# Fitting a helical minibinder to an ankyrin repeat protein

How can a small protein cover exposed nonpolar side chains while satisfying the charges and backbone groups among them? Burying a greasy surface is favorable, but burying a polar group without a partner has a cost. That is the problem this site on an ankyrin repeat domain-containing protein poses to a 66-residue minibinder.

Target sequence: MYAAQTASFGEFLDAYDPSQPNAEVNGRSVLMGALTNVDPGARSAIANRLLDDGADATTAHDGVNALHVLLGSAHLAPELEAPLLRRLLDDGADVNAVAEGYGTPLQLLMSQFAYTDETLAPFYDVLFARGDLDLLMTGAFGKSAYALAVKTRRRQGLRARMERYLAVHGIGIPSVL

Starting binder: MKDEFYAPMDVIALAMALVQAIIDEGDDFDYEEAKKIYKKFLEKKLKSKKEIEEQMKRLEDYLKEQ

Here is the predicted structure of the unmutated complex.
Amino acid sequence: MYAAQTASFGEFLDAYDPSQPNAEVNGRSVLMGALTNVDPGARSAIANRLLDDGADATTAHDGVNALHVLLGSAHLAPELEAPLLRRLLDDGADVNAVAEGYGTPLQLLMSQFAYTDETLAPFYDVLFARGDLDLLMTGAFGKSAYALAVKTRRRQGLRARMERYLAVHGIGIPSVL
Amino acid sequence: MKDEFYAPMDVIALAMALVQAIIDEGDDFDYEEAKKIYKKFLEKKLKSKKEIEEQMKRLEDYLKEQ
Repeated sequence: MYAAQTASFGEFLDAYDPSQPNAEVNGRSVLMGALTNVDPGARSAIANRLLDDGADATTAHDGVNALHVLLGSAHLAPELEAPLLRRLLDDGADVNAVAEGYGTPLQLLMSQFAYTDETLAPFYDVLFARGDLDLLMTGAFGKSAYALAVKTRRRQGLRARMERYLAVHGIGIPSVL
Repeated sequence: MKDEFYAPMDVIALAMALVQAIIDEGDDFDYEEAKKIYKKFLEKKLKSKKEIEEQMKRLEDYLKEQ
């Protein structure tokens, strides 16, 4: 299973049984394993093939879902991977899932300090198109994603998206964080 | 070599905690001690020397902006 982090698409196909897209090892689906791949191209190709064959996008283990694994990858290519993020969400992955130690998927993504808001924009475009994105719910450190963004110098572009989203949806911006 | 499934996320989770500590401690934050702790954590969680070096560079670049 952990060789999946470095498998090429071809190497994955050599071992893959397309009749079992929801196979599990230690409670983790093959889709979750594919999302750990360090190469964004291989990750996306493998995950899309699994989803084509009926893999369950709502897969989760210990509160960690597919969105956490995708957005918590050490090597992101947001332009390439935004369609996969959209697909996972369209297929039912919970955009607001809280994983102990990691927070919500958005909280995990915004903590990727190697990437600017400009670089992450394709992922933000997908997330903020959701009507169900909860920017004020409690996640990591007992704080909301909005509270974290307000205090994070590199995330002021993300904060502006959050404030626009809250305004469009008629949600008051907290005066105390 | 047992369970490395969450290792990339654990690295980011430590980064979340460091960012929160910078916010909370302000001028009292000890950047040199933070770098030592982070490196020890990376050496525990990651097997690739190249990836450890990359993650340290990312942290160092971030801290220069603070």

All structures and effects on binding described here are computed predictions, not measurements. Each mutant carries swaps in the binder and is compared with the parent, the best design so far.

## Mutant 1

Problem: What does p.Met16Leu/p.Glu54Tyr do to the starting design?

Solution: It scores below the parent. In helix 1, Met16 reaches target Gln107, Ser111 and Phe141, whereas the shorter leucine misses Gln107. Position 54, in helix 3, only grazes the target with either side chain. Lost reach may matter, but these swaps cannot be separated.

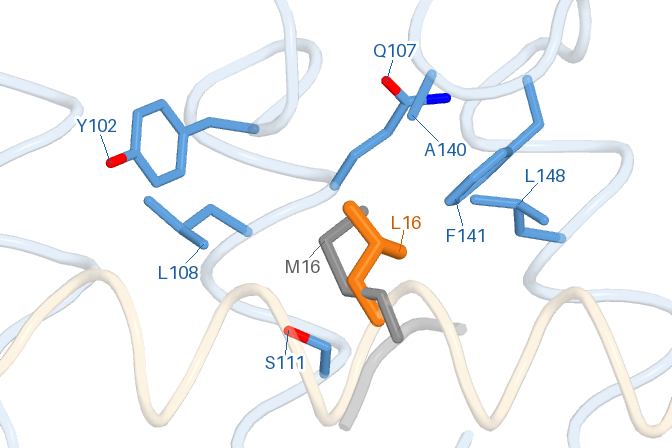
The p.Met16Leu swap near target Gln107, Ser111 and Phe141, with the old side chain gray, the new one orange and target residues blue. The close-ups each come from a single predicted structure, whose polar contacts are dashed; only those that persist from model to model count as bonds in the text.

## Mutant 2

Problem: How does p.Phe5Pro/p.Ile12Phe fare?

Solution: The mutant scores far below the parent. In the binder's opening loop, proline gives up Phe5's contacts with target Met32 and Val69. In helix 1, Phe12 leaves target Leu108 and meets Ser73 and Ala74, and the binder shifts position. Either the constrained loop or the bulkier ring could be responsible.

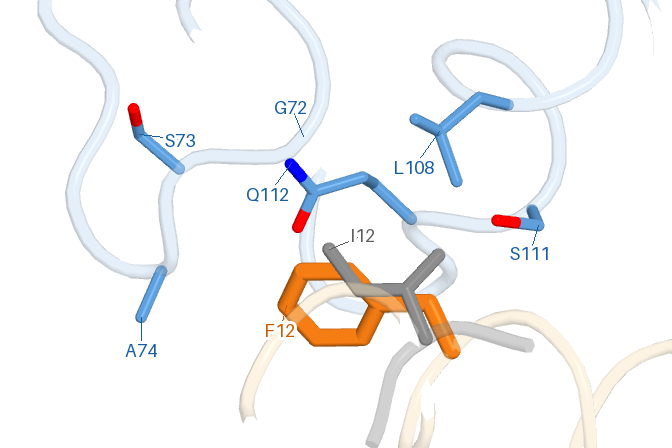
The p.Ile12Phe swap beside target Gly72, Ser73, Ala74 and Leu108.

## Mutant 3

Problem: What follows from the conservative pair p.Phe5Tyr/p.Ile23Val?

Solution: This pair scores below the parent. Tyr5 hydrogen-bonds to the backbone of target Gly33 but loses Met32 and Val69. Val23, in helix 1, touches target Lys151 as isoleucine does. The new bond may not repay the lost nonpolar contact, though valine could also contribute.

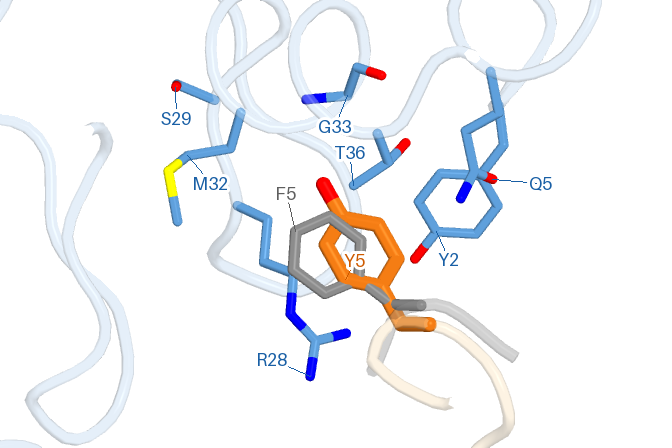
The p.Phe5Tyr swap among target Arg28, Met32, Gly33 and Thr36.

## Mutant 4

Problem: Where does p.Ile12Val/p.Ala17Lys, a pair within helix 1, land?

Solution: It scores above the parent, and both swaps are carried forward. The smaller Val12 keeps target Gly72, Leu108 and Gln112 while releasing Ser111. Lys17 meets target Phe141, as alanine does, but offers a longer hydrocarbon stem. An easier fit at 12 or better coverage of that ring could explain the gain; the contacts do not decide.

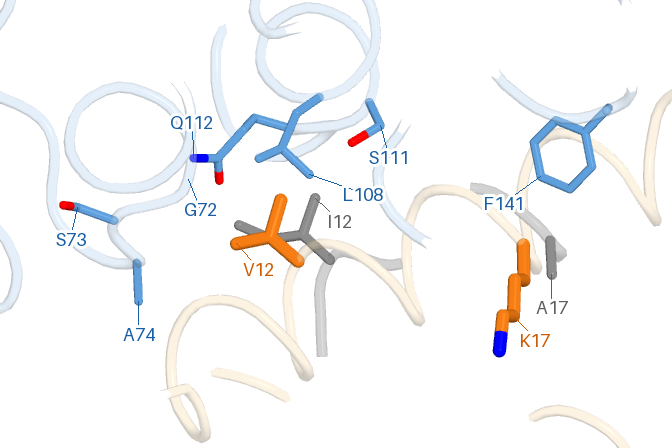
The p.Ile12Val/p.Ala17Lys swaps with target Gly72, Leu108, Gln112 and Phe141.

## Mutant 5

Problem: What happens when p.Gln20Leu replaces an amide with hydrocarbon?

Solution: The mutant scores above the parent and takes its place. Gln20, in helix 1, touches only target Phe141, while leucine also reaches Leu148 and Lys151. A ring, a leucine and a lysine's stem form a largely nonpolar patch, which probably suits a side chain that sheds water easily.

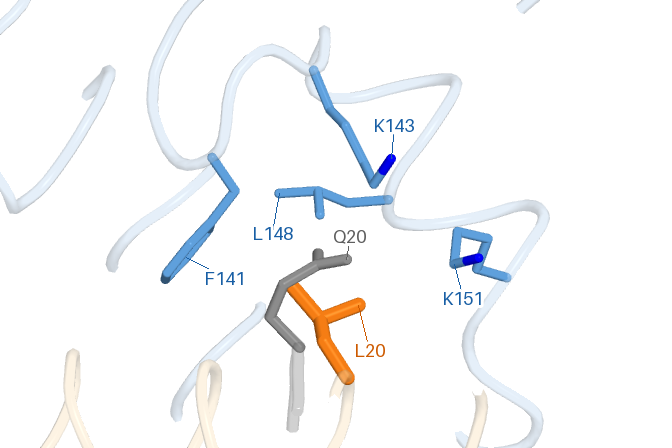
The p.Gln20Leu swap beside target Phe141, Leu148 and Lys151.

## Mutant 6

Problem: How does helix 3 respond to p.Arg58Tyr?

Solution: Tyrosine scores below the parent. It preserves contact with target Ala114 but loses arginine's hydrogen bond to the Ala74 backbone. The bond from binder Glu51 to target His75 also disappears, so weaker polar anchoring to this target loop is a plausible cause.

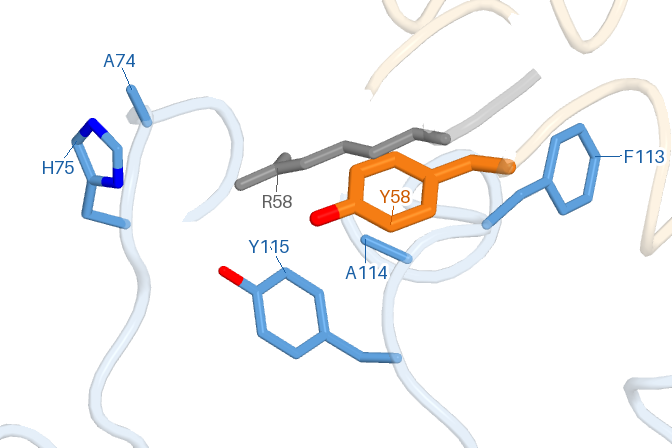
The p.Arg58Tyr swap near target Ala74, His75 and Ala114.

## Mutant 7

Problem: What would you expect from p.Met9Tyr/p.Arg58Met?

Solution: Together they score far below the parent. Met9, in helix 1, nestles among target Val64, His68, Val69, Gly72, Tyr102 and Leu108. Tyr9 gains a backbone hydrogen bond with Gly72 but loses His68 and Leu108, suggesting that a rigid ring fits less well. Met58 also forfeits the bond to target Ala74, so both swaps are suspects.

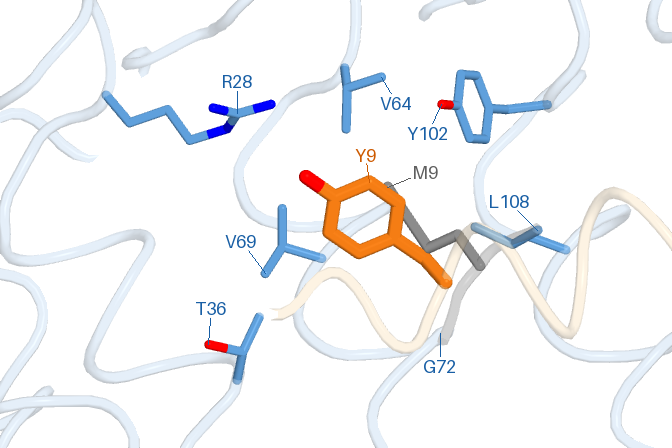
The p.Met9Tyr swap among target Val64, Gly72, Tyr102 and Leu108.

## Mutant 8

Problem: What comes of enlarging two helix 1 residues with p.Ala15Asn/p.Val19Met?

Solution: The result scores above the parent and becomes the new one. Ala15 has no stable partner, whereas asparagine lies against target Ser111 and Phe113 and hydrogen-bonds to the Ser111 backbone. Met19 keeps valine's contact with target Phe113 and extends to Ser111 and Thr152. Pairing a backbone group and filling nearby space may both help, but neither is tested alone.

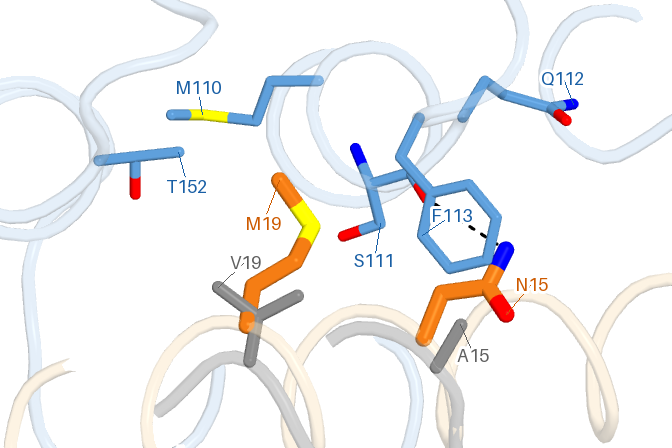
The p.Ala15Asn/p.Val19Met swaps beside target Ser111, Phe113 and Thr152.

## Mutant 9

Problem: How do two familiar swaps behave together in p.Met16Leu/p.Arg58Tyr?

Solution: They score about level with the parent, which stays. Leu16 trades target Ser111 and Phe141 for Gln107 and Ala140. Tyr58 loses the bond to target Ala74 but now touches Phe113 as well as Ala114. Gains and losses may cancel.

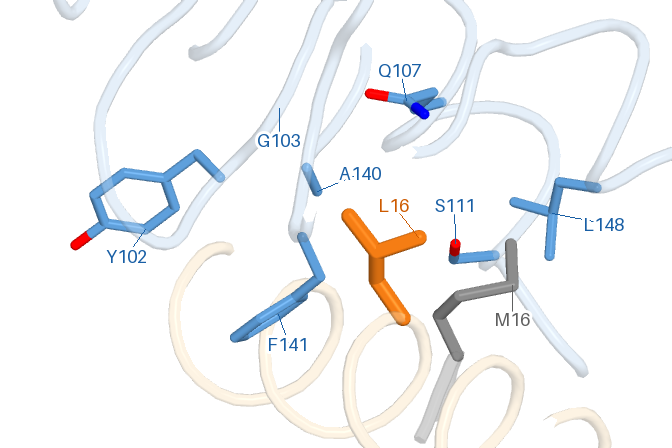
The p.Met16Leu swap near target Gln107, Ser111, Ala140 and Phe141.

## Mutant 10

Problem: What, then, does p.Met16Leu do alone?

Solution: Alone, it scores far below the parent. Leucine again leaves target Ser111 and Phe141 for Gln107 and Ala140, suggesting that methionine's unbranched length suits this gap. By comparison, Tyr58 appears to compensate in mutant 9 despite its cost in mutant 6. A swap's effect can depend on the rest of the binder.

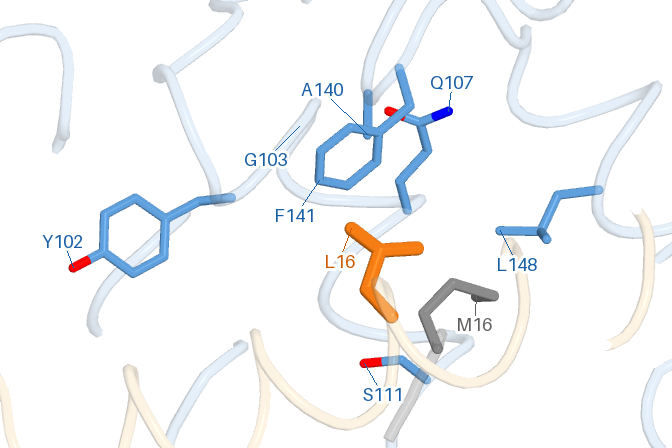
The p.Met16Leu swap amid target Tyr102, Gln107, Ser111, Ala140 and Phe141.

## Mutant 11

Problem: What if p.Phe5Gly removes a loop side chain entirely?

Solution: Glycine scores below the parent. Phe5 rests against target Arg28, Met32, Thr36 and Val69, while glycine merely brushes Gln5 and Thr36. Binder Glu4 also loses its backbone hydrogen bond to target Gln5. With no side chain here, the loop is probably looser.

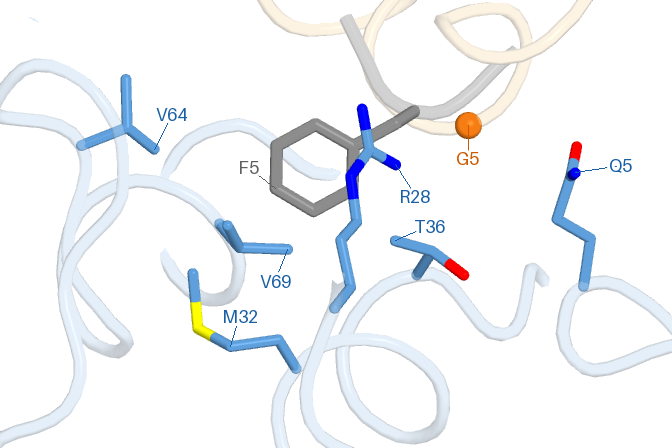
The p.Phe5Gly swap near target Arg28, Met32, Thr36 and Val69.

## Mutant 12

Problem: How does p.Met16Ile/p.Tyr38Phe compare?

Solution: It scores far below the parent. Ile16 keeps target Phe141 and adds Ala140 but loses Ser111. In helix 2, Phe38 gives up only a faint contact with target Phe113. Branching at 16 is the likelier cause given mutant 10, although it is not isolated here.

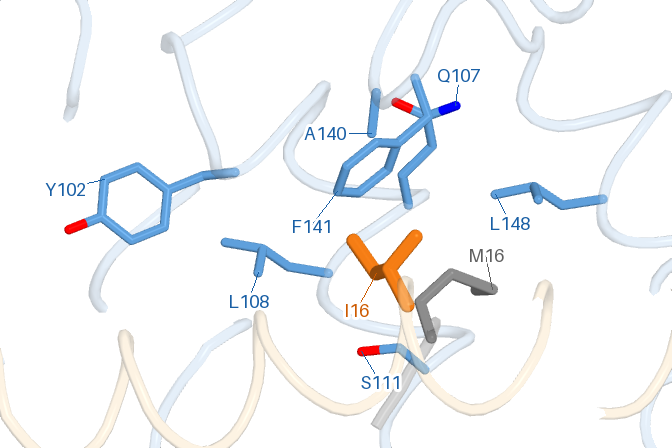
The p.Met16Ile swap beside target Ser111, Ala140 and Phe141.

## Mutant 13

Problem: Where would you place p.Asn15Met/p.Leu59Arg?

Solution: This mutant scores far below the parent. The binder cannot be placed reliably, so there are no new contacts to interpret. Chemically, Met15 cannot reproduce an amide's hydrogen bond to target Ser111, and Arg59 brings charge to where helix 3 meets target Phe113. Either might disrupt the interface.

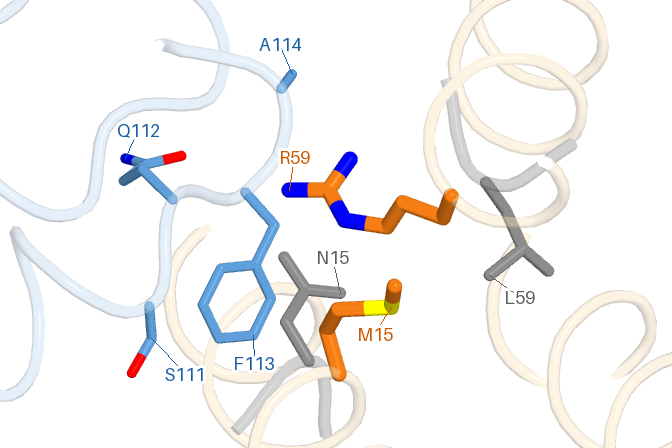
The p.Asn15Met/p.Leu59Arg swaps with target Ser111 and Phe113.

## Mutant 14

Problem: What does p.Gln55Gly/p.Glu65Arg do in helix 3?

Solution: The pair scores far below the parent. Glu65 forms a salt bridge with target Arg154, and arginine instead puts two positive charges close together. Gln55 only skims target Ala74, but glycine can destabilize a helix. Repulsion is a likely contributor, perhaps alongside that flexibility.

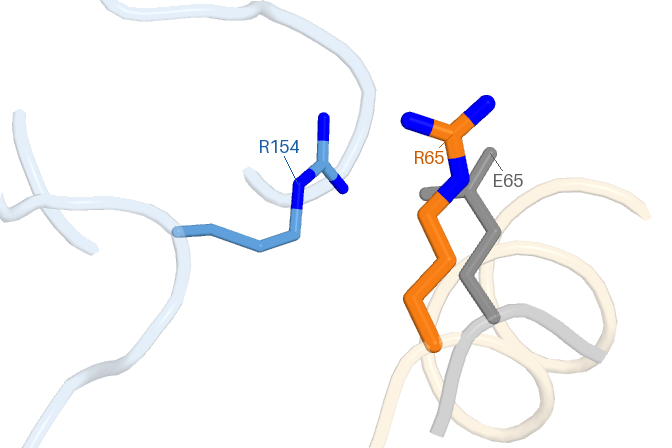
The p.Glu65Arg swap beside target Arg154.

## Mutant 15

Problem: What is the effect of adding rings with p.Met9Trp/p.Glu51His?

Solution: The design scores far below the parent. Trp9 keeps methionine's partners except target Gly72, and His51, in helix 3, loses glutamate's hydrogen bond to target His75. Binder Asp3 and Phe5 both lose hold of target Arg28. Tryptophan's bulk may displace the opening loop, but the missing bond could matter too.

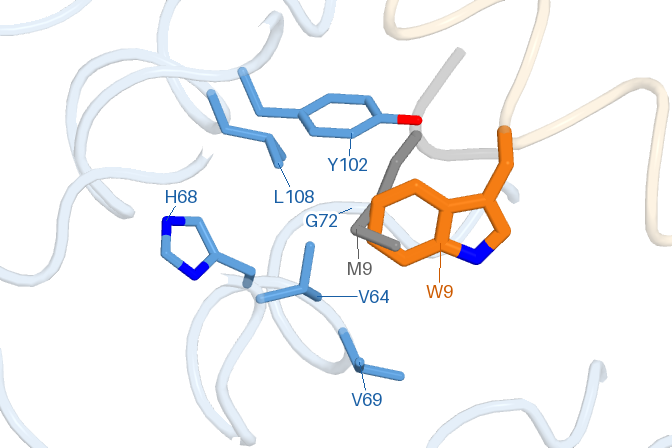
The p.Met9Trp swap among target His68, Val69, Gly72 and Tyr102.

## Mutant 16

Problem: How does the more polar p.Phe5Glu/p.Ile23His fare?

Solution: It scores about the same as the parent and is not kept. Glu5 exchanges the ring's contacts for target Gln5, while His23 still touches target Lys151. The contacts do not explain this tolerance, but it shows that Phe5 is not always essential.

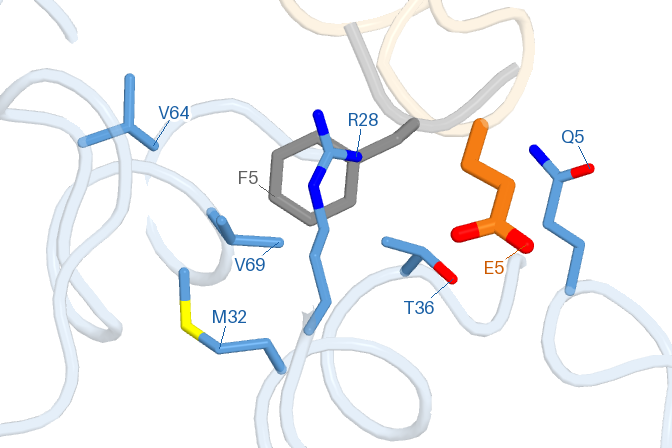
The p.Phe5Glu swap near target Gln5, Arg28 and Met32.

## What the target wants

The best design is mutant 8, which carries p.Ile12Val/p.Ala15Asn/p.Ala17Lys/p.Val19Met/p.Gln20Leu. It scores far above the start, and its interface is predicted with confidence.

Final binder: MKDEFYAPMDVVALNMKLMLAIIDEGDDFDYEEAKKIYKKFLEKKLKSKKEIEEQMKRLEDYLKEQ

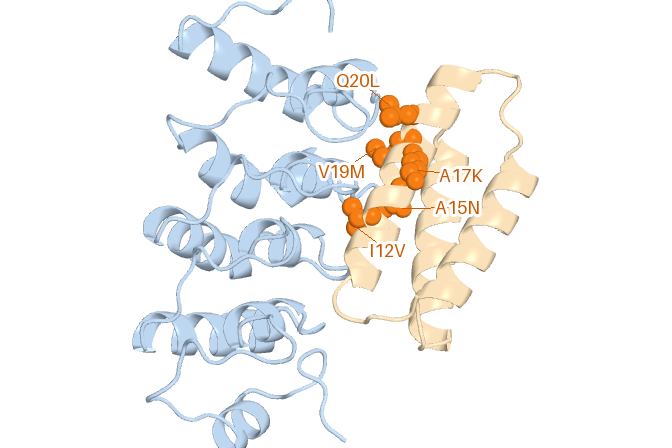
The final complex, with the target pale blue, the binder pale orange and side chains that differ from the start as orange spheres.

The predictions favor a mostly nonpolar face on helix 1. Flexible methionines suit position 9, beside target His68 and Leu108, and position 16, between target Ser111 and Phe141. Leucine at 20, against target Phe141 and Leu148, is the only gain traced to a single swap. Compact Val12 with Lys17, and hydrogen-bonding Asn15 with long Met19, are supported as pairs.

On helix 3, the predictions favor keeping binder Glu51, Arg58 and Glu65 as polar partners for target His75, the Ala74 backbone and Arg154, respectively, with nonpolar Leu59 against target Phe113. Phenylalanine remains a sound choice at binder position 5.

They disfavor glycine at 5 and, as lone swaps, leucine at 16 or tyrosine at 58. Paired swaps also argue, less directly, against aromatic rings at 9 or 12, methionine at 15, isoleucine at 16, and positive charge at 59 or 65.